Scientist: One arginine stands out at this site on the UPF0213 protein lp_2058, from Lactobacillales. It sits on a helix and faces both an aspartate and another arginine on the antibody Fv.

The target sequence is: MASTSKPAASTTAIKKYYFYVLLCADQTLYGGFTDNLQRRLATHNAGKGAKYTRVRSRRPLQLIYHETFTDKSSALKAEYAFKHQSRAAKLKYLSAHDVKI

The starting Fv is: VH: QVQLQQSGPRLVRPSQTLSLTCAISGDSISSGGNNLSWIRQSPSRGLEWLGRTFVRFSGSNDYAVSVKSRITVNPDTSRNQFTLQLNSVTPEDTALYYCARLGVGQSDTSNYFDYWGQGTLVTVSS VL: QSALTQPASVSGSPGQSITISCTGTSSDIGGDDLVSWYQQHPDKAPKVLLYEVSKRPSGVSSRFSGSKSGNTASLTISGLQAEDQADYHCSSDGEEGPYVFGGGTKLTVL

Modelled complex:
Amino acid sequence: MASTSKPAASTTAIKKYYFYVLLCADQTLYGGFTDNLQRRLATHNAGKGAKYTRVRSRRPLQLIYHETFTDKSSALKAEYAFKHQSRAAKLKYLSAHDVKI
Amino acid sequence: QVQLQQSGPRLVRPSQTLSLTCAISGDSISSGGNNLSWIRQSPSRGLEWLGRTFVRFSGSNDYAVSVKSRITVNPDTSRNQFTLQLNSVTPEDTALYYCARLGVGQSDTSNYFDYWGQGTLVTVSS
Amino acid sequence: QSALTQPASVSGSPGQSITISCTGTSSDIGGDDLVSWYQQHPDKAPKVLLYEVSKRPSGVSSRFSGSKSGNTASLTISGLQAEDQADYHCSSDGEEGPYVFGGGTKLTVL
């Protein structure tokens, strides 16, 4: 298929932002925000991430869930909402998105 | 109701491999975030964490620096067990070996071993 | 050569209070609140008494309490009873591994 009929806007990369959830090695959950999931996970696993994940017993970490946004504010609101819940509420949220711990 | 039952030889010759098995009943190691460890105890060193396996987080086992080059911990989900292999043992590896499961408290921040096996005293000598 | 330093032994009389110390560094005891205490009777596996410095699992007596200041954690046993005679181990997160232990303290009830 030739691509000459599409406007340049249809081929323009759109900046993506992520709310994400990590399963820590101590079985706790960490919610975060990033524009690059793979790089941020590597940073966490190297012990150079957030204060919470720098704790040795919480590493290594596994990315178990994320949501993609084109608007940074929306991703940050999702992160904030998740982080300010009890463990039970966090697990219910994840289960509703087909993530089981 | 969760119980950890250990098995394996009590006498191992120097330079050989120490192999122990921990069988879990009352829960499945393939469900949830089971975090399964081996810990040993000796009069000279006290309690010493050796390593852990993560059934859910496969391929990312974590080992103590002191034994990292010699240790392997493997889950066996079909038998609901996990194993310790410690290569090239010396008399300094003589200890009481425990398997243990990491618990999660009521908050997201708790971190303690809630179930332990009965212990296996392993002697390394000629 | 335990990573955390505990006294080798302590003693007390029934009804008294005793305190067991566990001293580490800013990389372990001083770095976070992931300090646990285990009780171990002869020929038994350890059993957790406290986690996160001062929290008690269900079924653990309120006679056991914990605190931390700087690089030193403390276990206090009030109303000492004969069955408290046991070994006590502290543990913390550490740089060389996720679980470092003290050398253990033998408590004798006189």
């Amino acid at each position: 298929m030739a691509s000459t009929s599409k406007p340049a806007a249809s081929t323009t990369a759109i900046k993506k932002y992520y709310f994400y959830v990590l399963l820590c090695a101590d079985q706790t959950l960490y919610g975060g925000f990033t524009d690059n999931l793979q790089r941020r996970l590597a940073t966490h696993n190297a012990g150079k991430g957030a204060k919470y994940t720098r704790v040795r017993s919480r590493r290594p970490l596994q990315l178990i869930y994320h949501e993609t946004f084109t608007d940074k504010s929306s991703a940050l609101k999702a992160e904030y909402a998740f982080k300010h819940q009890s463990r039970a509420a966090k697990l219910k949220y994840l289960s509703a998105h087909d993530v089981k711990i | 109701q969760v119980q950890l039952q250990q098995s394996g030889p009590r006498l191992v010759r120097p330079s050989q491999t120490l192999s122990l098995t921990c069988a879990i009943s009352g829960d499945s190691i393939s469900s949830g975030g089971n975090n399964l460890s081996w810990i040993r105890q000796s009069p000279s060193r006290g309690l010493e964490w050796l390593g852990r396996t993560f059934v859910r987080f496969s391929g990312s086992n974590d080992y103590a620096v002191s034994v990292k080059s010699r240790i392997t911990v493997n889950p066996d989900t079909s038998r609901n067990q996990f194993t310790l292999q410690l290569n090239s043992v010396t008399p300094e590896d003589t200890a009481l070996y425990y398997c243990a499961r990491l618990g999660v408290g009521q908050s997201d921040t708790s971190n303690y071993f809630d179930y332990w096996g009965q212990g296996t005293l392993v002697t390394v000598s000629s | 050569q335990s990573a955390l330093t505990q006294p080798a032994s302590v003693s007390g009389s029934p009804g008294q209070s005793i305190t067991i110390s566990c001293t580490g560094t800013s990389s372990d005891i001083g770095g976070d609140d992931l300090v646990s205490w285990y009780q171990q009777h002869p020929d038994k596996a350890p059993k957790v008494l406290l986690y996160e410095v001062s929290k008690r699992p269900s079924g653990v007596s309120s006679r056991f309490s914990g605190s931390k200041s700087g690089n030193t954690a403390s276990l206090t046993i009030s109303g000492l009873q004969a069955e408290d005679q046991a070994d006590y181990h502290c543990s913390s997160d550490g740089e060389e591994g996720p679980y470092v232990f003290g050398g253990g303290t033998k408590l004798t009830v006189l």

How is that arginine held?

Colleague: It is target Arg56, which forms a salt bridge with HC Asp62 and lies near HC Arg52. HC and LC denote the binder's heavy and light chains, each numbered sequentially. Every structure here is computed rather than measured, as is every verdict on whether an edit strengthens binding, weakens it or leaves it alone.

Scientist: With the start as our working design, what does HC F57Y do?

Colleague: HC Phe57, in CDR-H2, rests against target Pro60, Leu61 and Gln62. Tyrosine is predicted to be damaging. Its placement is uncertain, but the added hydroxyl may be costly to bury against a largely nonpolar patch. Phenylalanine stays.

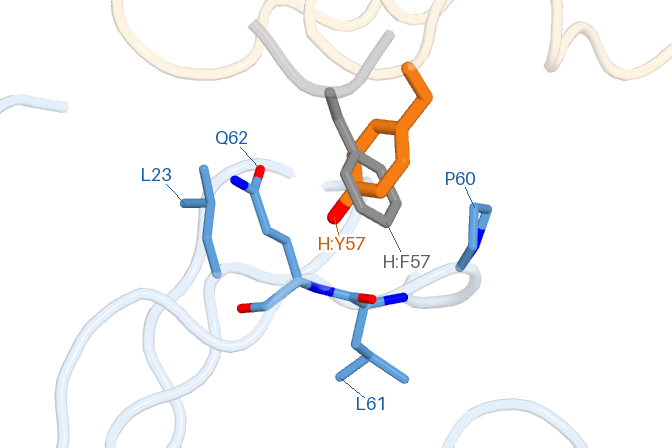
HC F57Y, with the old side chain in gray, the new one in orange, and target Leu23, Pro60, Leu61 and Gln62 in blue. These views use one predicted model apiece and draw its polar contacts as dashes; the discussion ignores those that don't recur across predictions.

Scientist: What about HC D108S, in CDR-H3?

Colleague: HC Asp108 lies against target Arg87, and its backbone hydrogen-bonds to target Tyr52. With serine the modelled interface deteriorates sharply, so the edit is dropped. No reliable pose emerges. A small neutral side chain presumably gives up the attraction between a carboxylate and this basic part of the target.

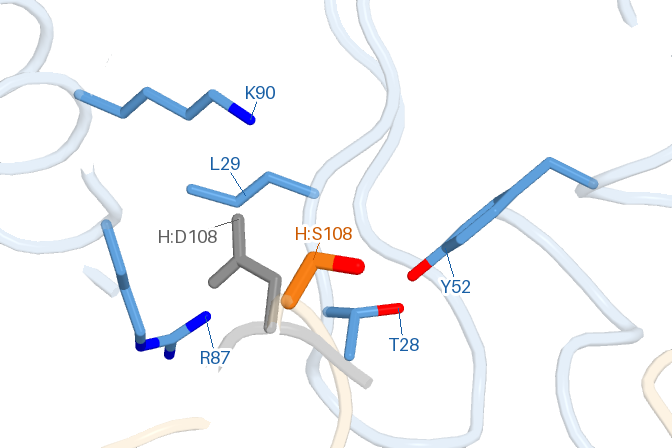
HC D108S laid onto the earlier design's pose, with target Thr28, Leu29, Tyr52, Arg87 and Lys90.

Scientist: And HC F54Y?

Colleague: HC Phe54, in CDR-H2, covers the target loop residues Ala25 and Pro60. This edit is predicted to be highly damaging and is set aside. The new contacts are unclear, though a longer ring system with a polar tip may fit poorly against those small nonpolar residues.

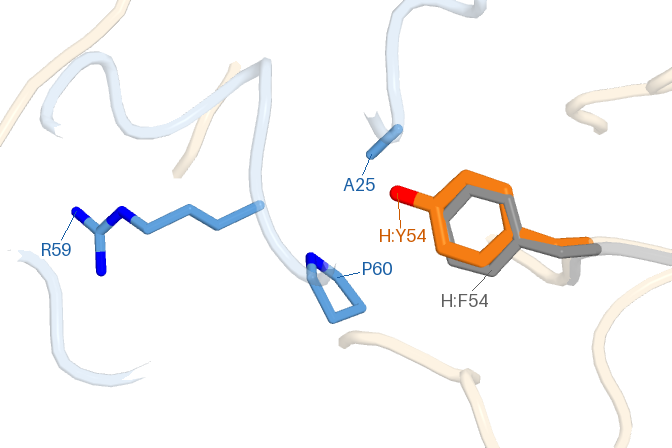
HC F54Y beside target Ala25, Arg59 and Pro60.

Scientist: How does HC F54R + HC R56L fare?

Colleague: Besides that same phenylalanine, it replaces HC Arg56, which hydrogen-bonds to the backbone of target Lys100 and leans on target Ile101. The modelled interface deteriorates badly, and neither edit is kept. The variant has no dependable pose. Putting charge on a nonpolar patch could hurt, as could losing the hydrogen bond, but the pair cannot separate those effects.

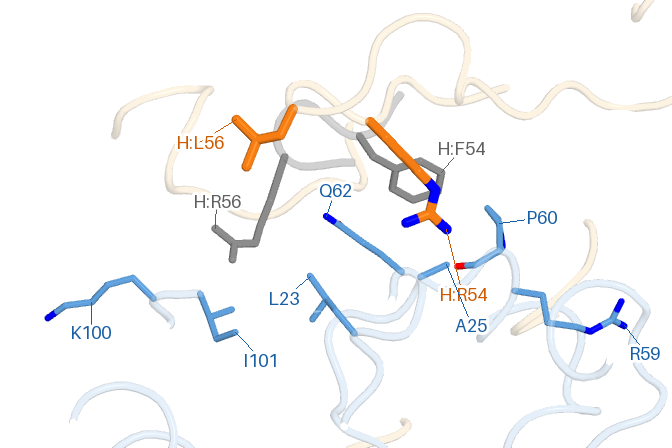
HC F54R + HC R56L overlaid on the earlier pose, with target residues including Ala25, Pro60, Lys100 and Ile101.

Scientist: What happens with HC R52Y?

Colleague: HC Arg52, also in CDR-H2, hydrogen-bonds to the backbone of target Arg59 while sitting near the positive charge of target Arg56. Tyrosine is predicted to be severely damaging, so arginine remains. The ring cannot be placed with confidence. My inference is that the backbone bond is worth more than any relief from repulsion.

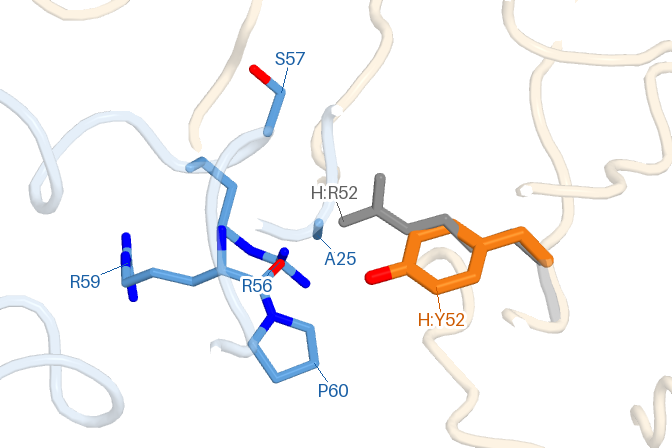
HC R52Y superimposed on the earlier pose, near target Arg56, Ser57 and Arg59.

Scientist: And a smaller polar residue there, HC R52N?

Colleague: It removes the same arginine from the backbone of target Arg59. Again the modelled interface deteriorates greatly, and the working design is unchanged. The geometry is unresolved, but asparagine, although a hydrogen-bond donor, is probably too short to span the gap.

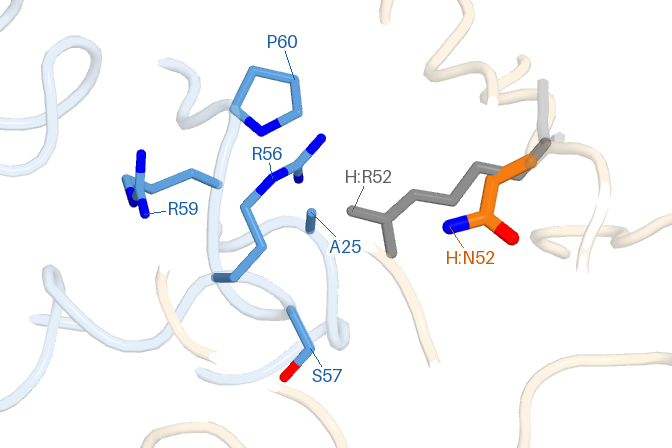
HC R52N laid onto the earlier pose, near target Arg56, Ser57 and Arg59.

Scientist: What does HC F54L give?

Colleague: The phenylalanine over target Ala25 and Pro60 becomes leucine, which is predicted to be advantageous and enters the working design. Leucine keeps both contacts, and its neighbors gain some. HC Arg56 now meets target Leu23 and hydrogen-bonds to target Gln62, while HC Phe57 reaches target Ala25. A smaller side chain that is still nonpolar may let the whole loop settle closer, which would also fit the result with tyrosine.

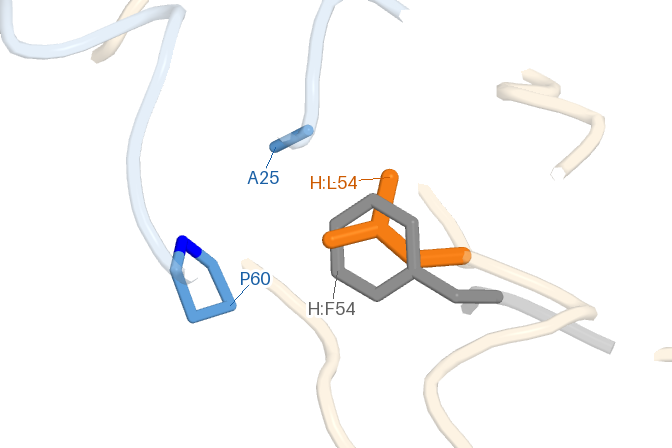
HC F54L with target Ala25 and Pro60.

Scientist: On that background, what about HC R56M?

Colleague: HC Arg56 now lies along target Leu23 and Ile101, with hydrogen bonds to target Gln62 and the Lys100 backbone. Methionine is predicted to be very damaging and is not retained. There is no trustworthy pose to inspect. Methionine can mimic arginine's long nonpolar stem but cannot donate side-chain hydrogen bonds, which suggests that the charged tip matters.

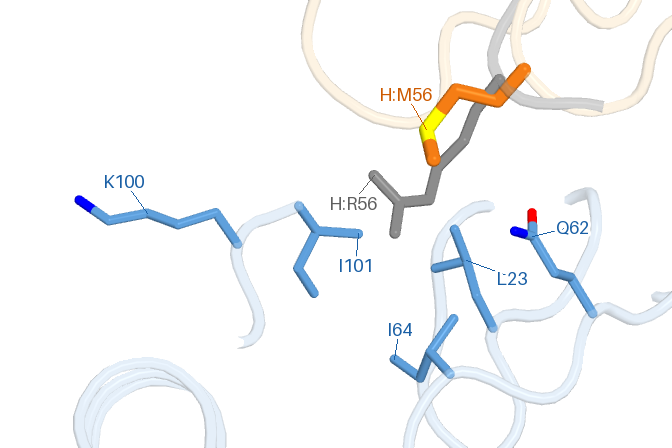
HC R56M among target Leu23, Gln62, Ile64, Lys100 and Ile101.

Scientist: How does the light chain respond to LC D32Y?

Colleague: LC Asp32, in CDR-L1, touches target Val55. The modelled interface improves, and tyrosine is carried forward. It contacts target Lys51 as well as Val55. The LC Gly31 backbone gains a hydrogen bond to target Lys51, LC Gly94 pairs backbone to backbone with target Arg56, and HC Arg52 comes against target Ser57. An aromatic ring probably suits valine and the hydrocarbon stem of lysine better than a short carboxylate does.

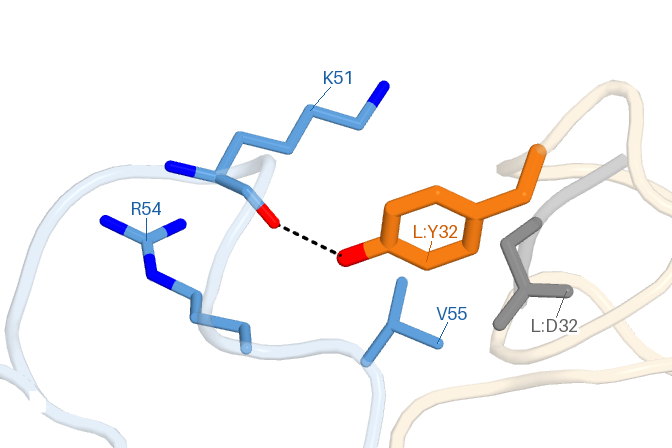
LC D32Y beside target Lys51, Arg54 and Val55.

Scientist: What is the outcome for HC R52L?

Colleague: In the working design, HC Arg52 hydrogen-bonds to the backbones of target Ser57 and Arg59, and still sits near target Arg56. Leucine makes the modelled interface deteriorate steeply, so it is discarded. It only grazes target Ala25. LC Leu34 picks up target Arg58, while LC Asp93 loses target Val55. Aromatic, small polar and aliphatic replacements all fare poorly, pointing to a need for arginine's combination of reach and hydrogen bonding.

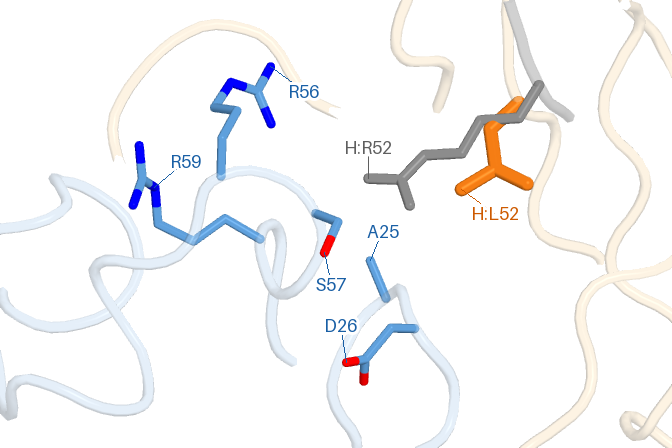
HC R52L with target Ala25, Asp26, Arg56, Ser57 and Arg59.

Scientist: And HC N111D?

Colleague: HC Asn111, in CDR-H3, hydrogen-bonds to target Asp26. Aspartate is predicted to be damaging and is left out. It still touches Asp26, but now sets one negative charge beside another. HC Leu54 loses target Ala25, and HC Thr109 loses both its contact with target Tyr52 and its backbone hydrogen bond to target Arg58. Repulsion plausibly shifts the loop.

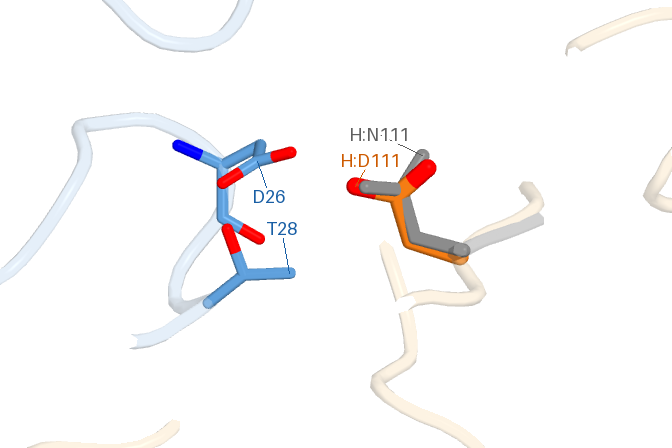
HC N111D near target Asp26 and Thr28.

Scientist: What about HC D108I + LC G94V?

Colleague: By now HC Asp108 forms salt bridges with target Arg87 and Lys90, touches target Thr28, and hydrogen-bonds to the target's Leu29 backbone. Its own backbone still bonds to target Tyr52. LC Gly94, in CDR-L3, has its backbone bond to target Arg56. Together the edits are predicted to be heavily damaging, and both are dropped. The pose is uncertain. Losing the carboxylate would fit the earlier serine result, but valine might also strain the light-chain loop, so neither takes the blame alone.

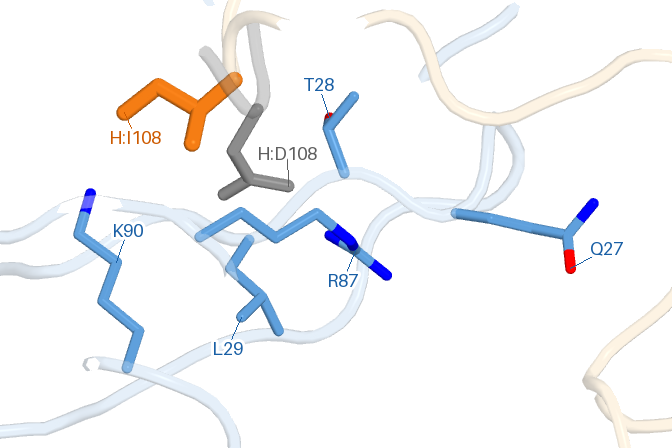
HC D108I with target Gln27, Thr28, Leu29, Arg87 and Lys90.

Scientist: In CDR-H1, what does HC N34S do?

Colleague: HC Asn34 only brushes target Gln27. Serine is predicted to be tolerated, but offers no clear gain, so asparagine stays. The new side chain is just as peripheral, which may explain the indifference. HC Thr109 loses its contact with target Tyr52 at no evident cost.

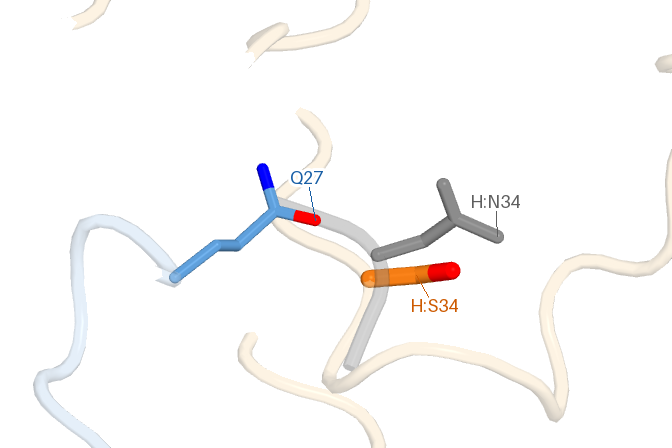
HC N34S beside target Gln27.

Scientist: And next door, HC N35I?

Colleague: HC Asn35 hydrogen-bonds to the backbone of target Ala25 and rests on target Gln27. The modelled interface holds about steady, and the working design stays as it is. Isoleucine keeps the Gln27 contact without the hydrogen bond. Either that bond contributes little or nonpolar contact compensates for it.

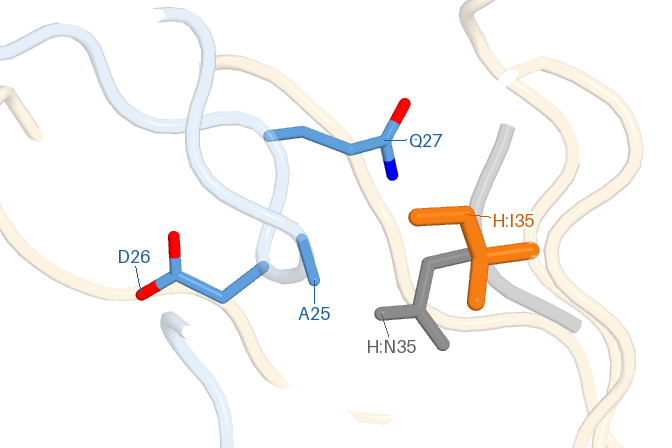
HC N35I with target Ala25, Asp26 and Gln27.

Scientist: How does HC R52Y + HC R56F compare?

Colleague: HC Arg52 bonds to the target backbone at Ser57 and Arg59. HC Arg56 bonds to target Gln62 and the Lys100 backbone while lying against Leu23 and Ile101. With both replaced, the modelled interface deteriorates severely, so the arginines are retained. Neither ring has a reliable position. The result agrees with the single edits at these sites, where lost hydrogen bonds are the likely cost, though each edit's share is unknown.

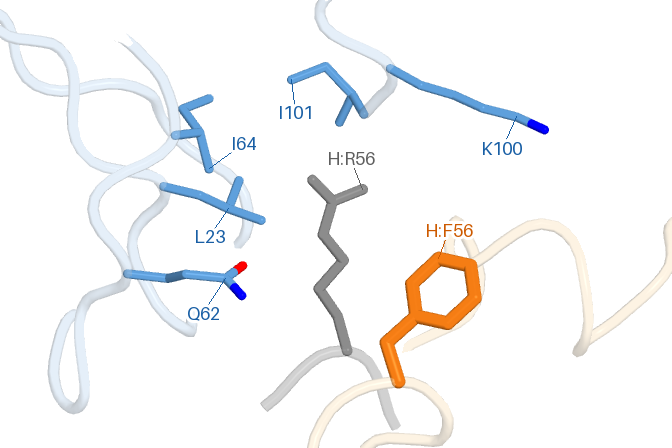
HC R56F overlaid on the earlier pose, with target Leu23, Gln62, Ile64, Lys100 and Ile101.

Scientist: What happens with HC N111S + LC G97V?

Colleague: HC Asn111 has its hydrogen bond to target Asp26, and LC Gly97, in CDR-L3, just skims target Arg56. The pair is predicted to be advantageous, and both edits join the working design. Serine hydrogen-bonds to the Asp26 backbone, while valine remains at the fringe of target Arg56. LC Leu34 gains target Arg58, LC Asp93 trades packing against target Val55 for Ser57, and HC Thr109 loses target Tyr52. A compact neutral side chain may fit well beside Asp26, or valine may steady its loop. The contacts do not settle which matters.

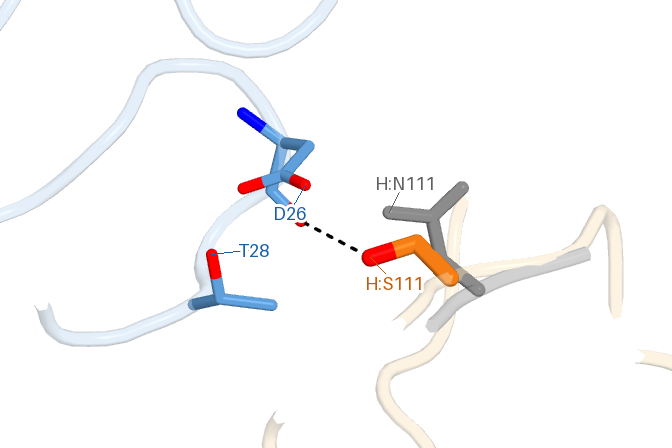
HC N111S near target Asp26 and Thr28.

Scientist: Which design is best overall?

Colleague: The one carrying HC F54L + HC N111S + LC D32Y + LC G97V. Its modelled interface improves greatly over the start and is predicted with confidence.

Its sequence is: VH: QVQLQQSGPRLVRPSQTLSLTCAISGDSISSGGNNLSWIRQSPSRGLEWLGRTLVRFSGSNDYAVSVKSRITVNPDTSRNQFTLQLNSVTPEDTALYYCARLGVGQSDTSSYFDYWGQGTLVTVSS VL: QSALTQPASVSGSPGQSITISCTGTSSDIGGYDLVSWYQQHPDKAPKVLLYEVSKRPSGVSSRFSGSKSGNTASLTISGLQAEDQADYHCSSDGEEVPYVFGGGTKLTVL

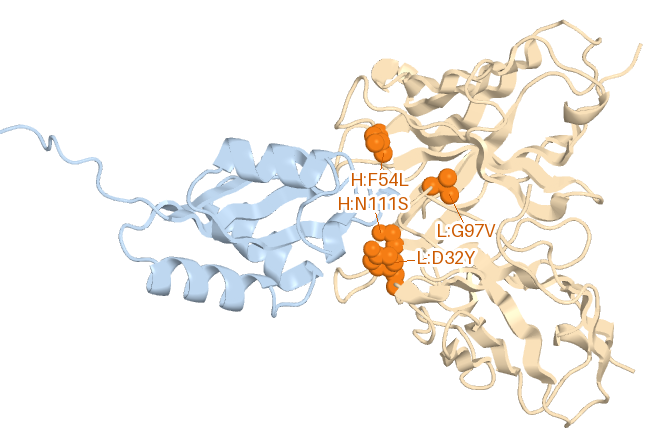
The whole final complex, with the target in pale blue, the binder in pale orange, and side chains that differ from the start as orange spheres.

Scientist: So what does this target want from a binder?

Colleague: The predictions favor long, hydrogen-bonding arginines at HC positions 52 and 56, reaching the target backbone at Ser57, Arg59 and Lys100, and an aspartate at HC 108 facing target Arg87 and Lys90. Over target Ala25 and Pro60 they favor nonpolar side chains, with leucine at HC 54 and phenylalanine at HC 57. Tyrosine at LC 32 suits target Lys51 and Val55. A neutral polar residue suits HC 111, although serine's advantage appears only alongside LC Val97. HC 34 and 35 look more permissive.

They argue against adding hydroxyls to the CDR-H2 rings, placing an acid beside target Asp26, removing the acid at HC 108, or replacing either arginine, even the one that sits near a like charge.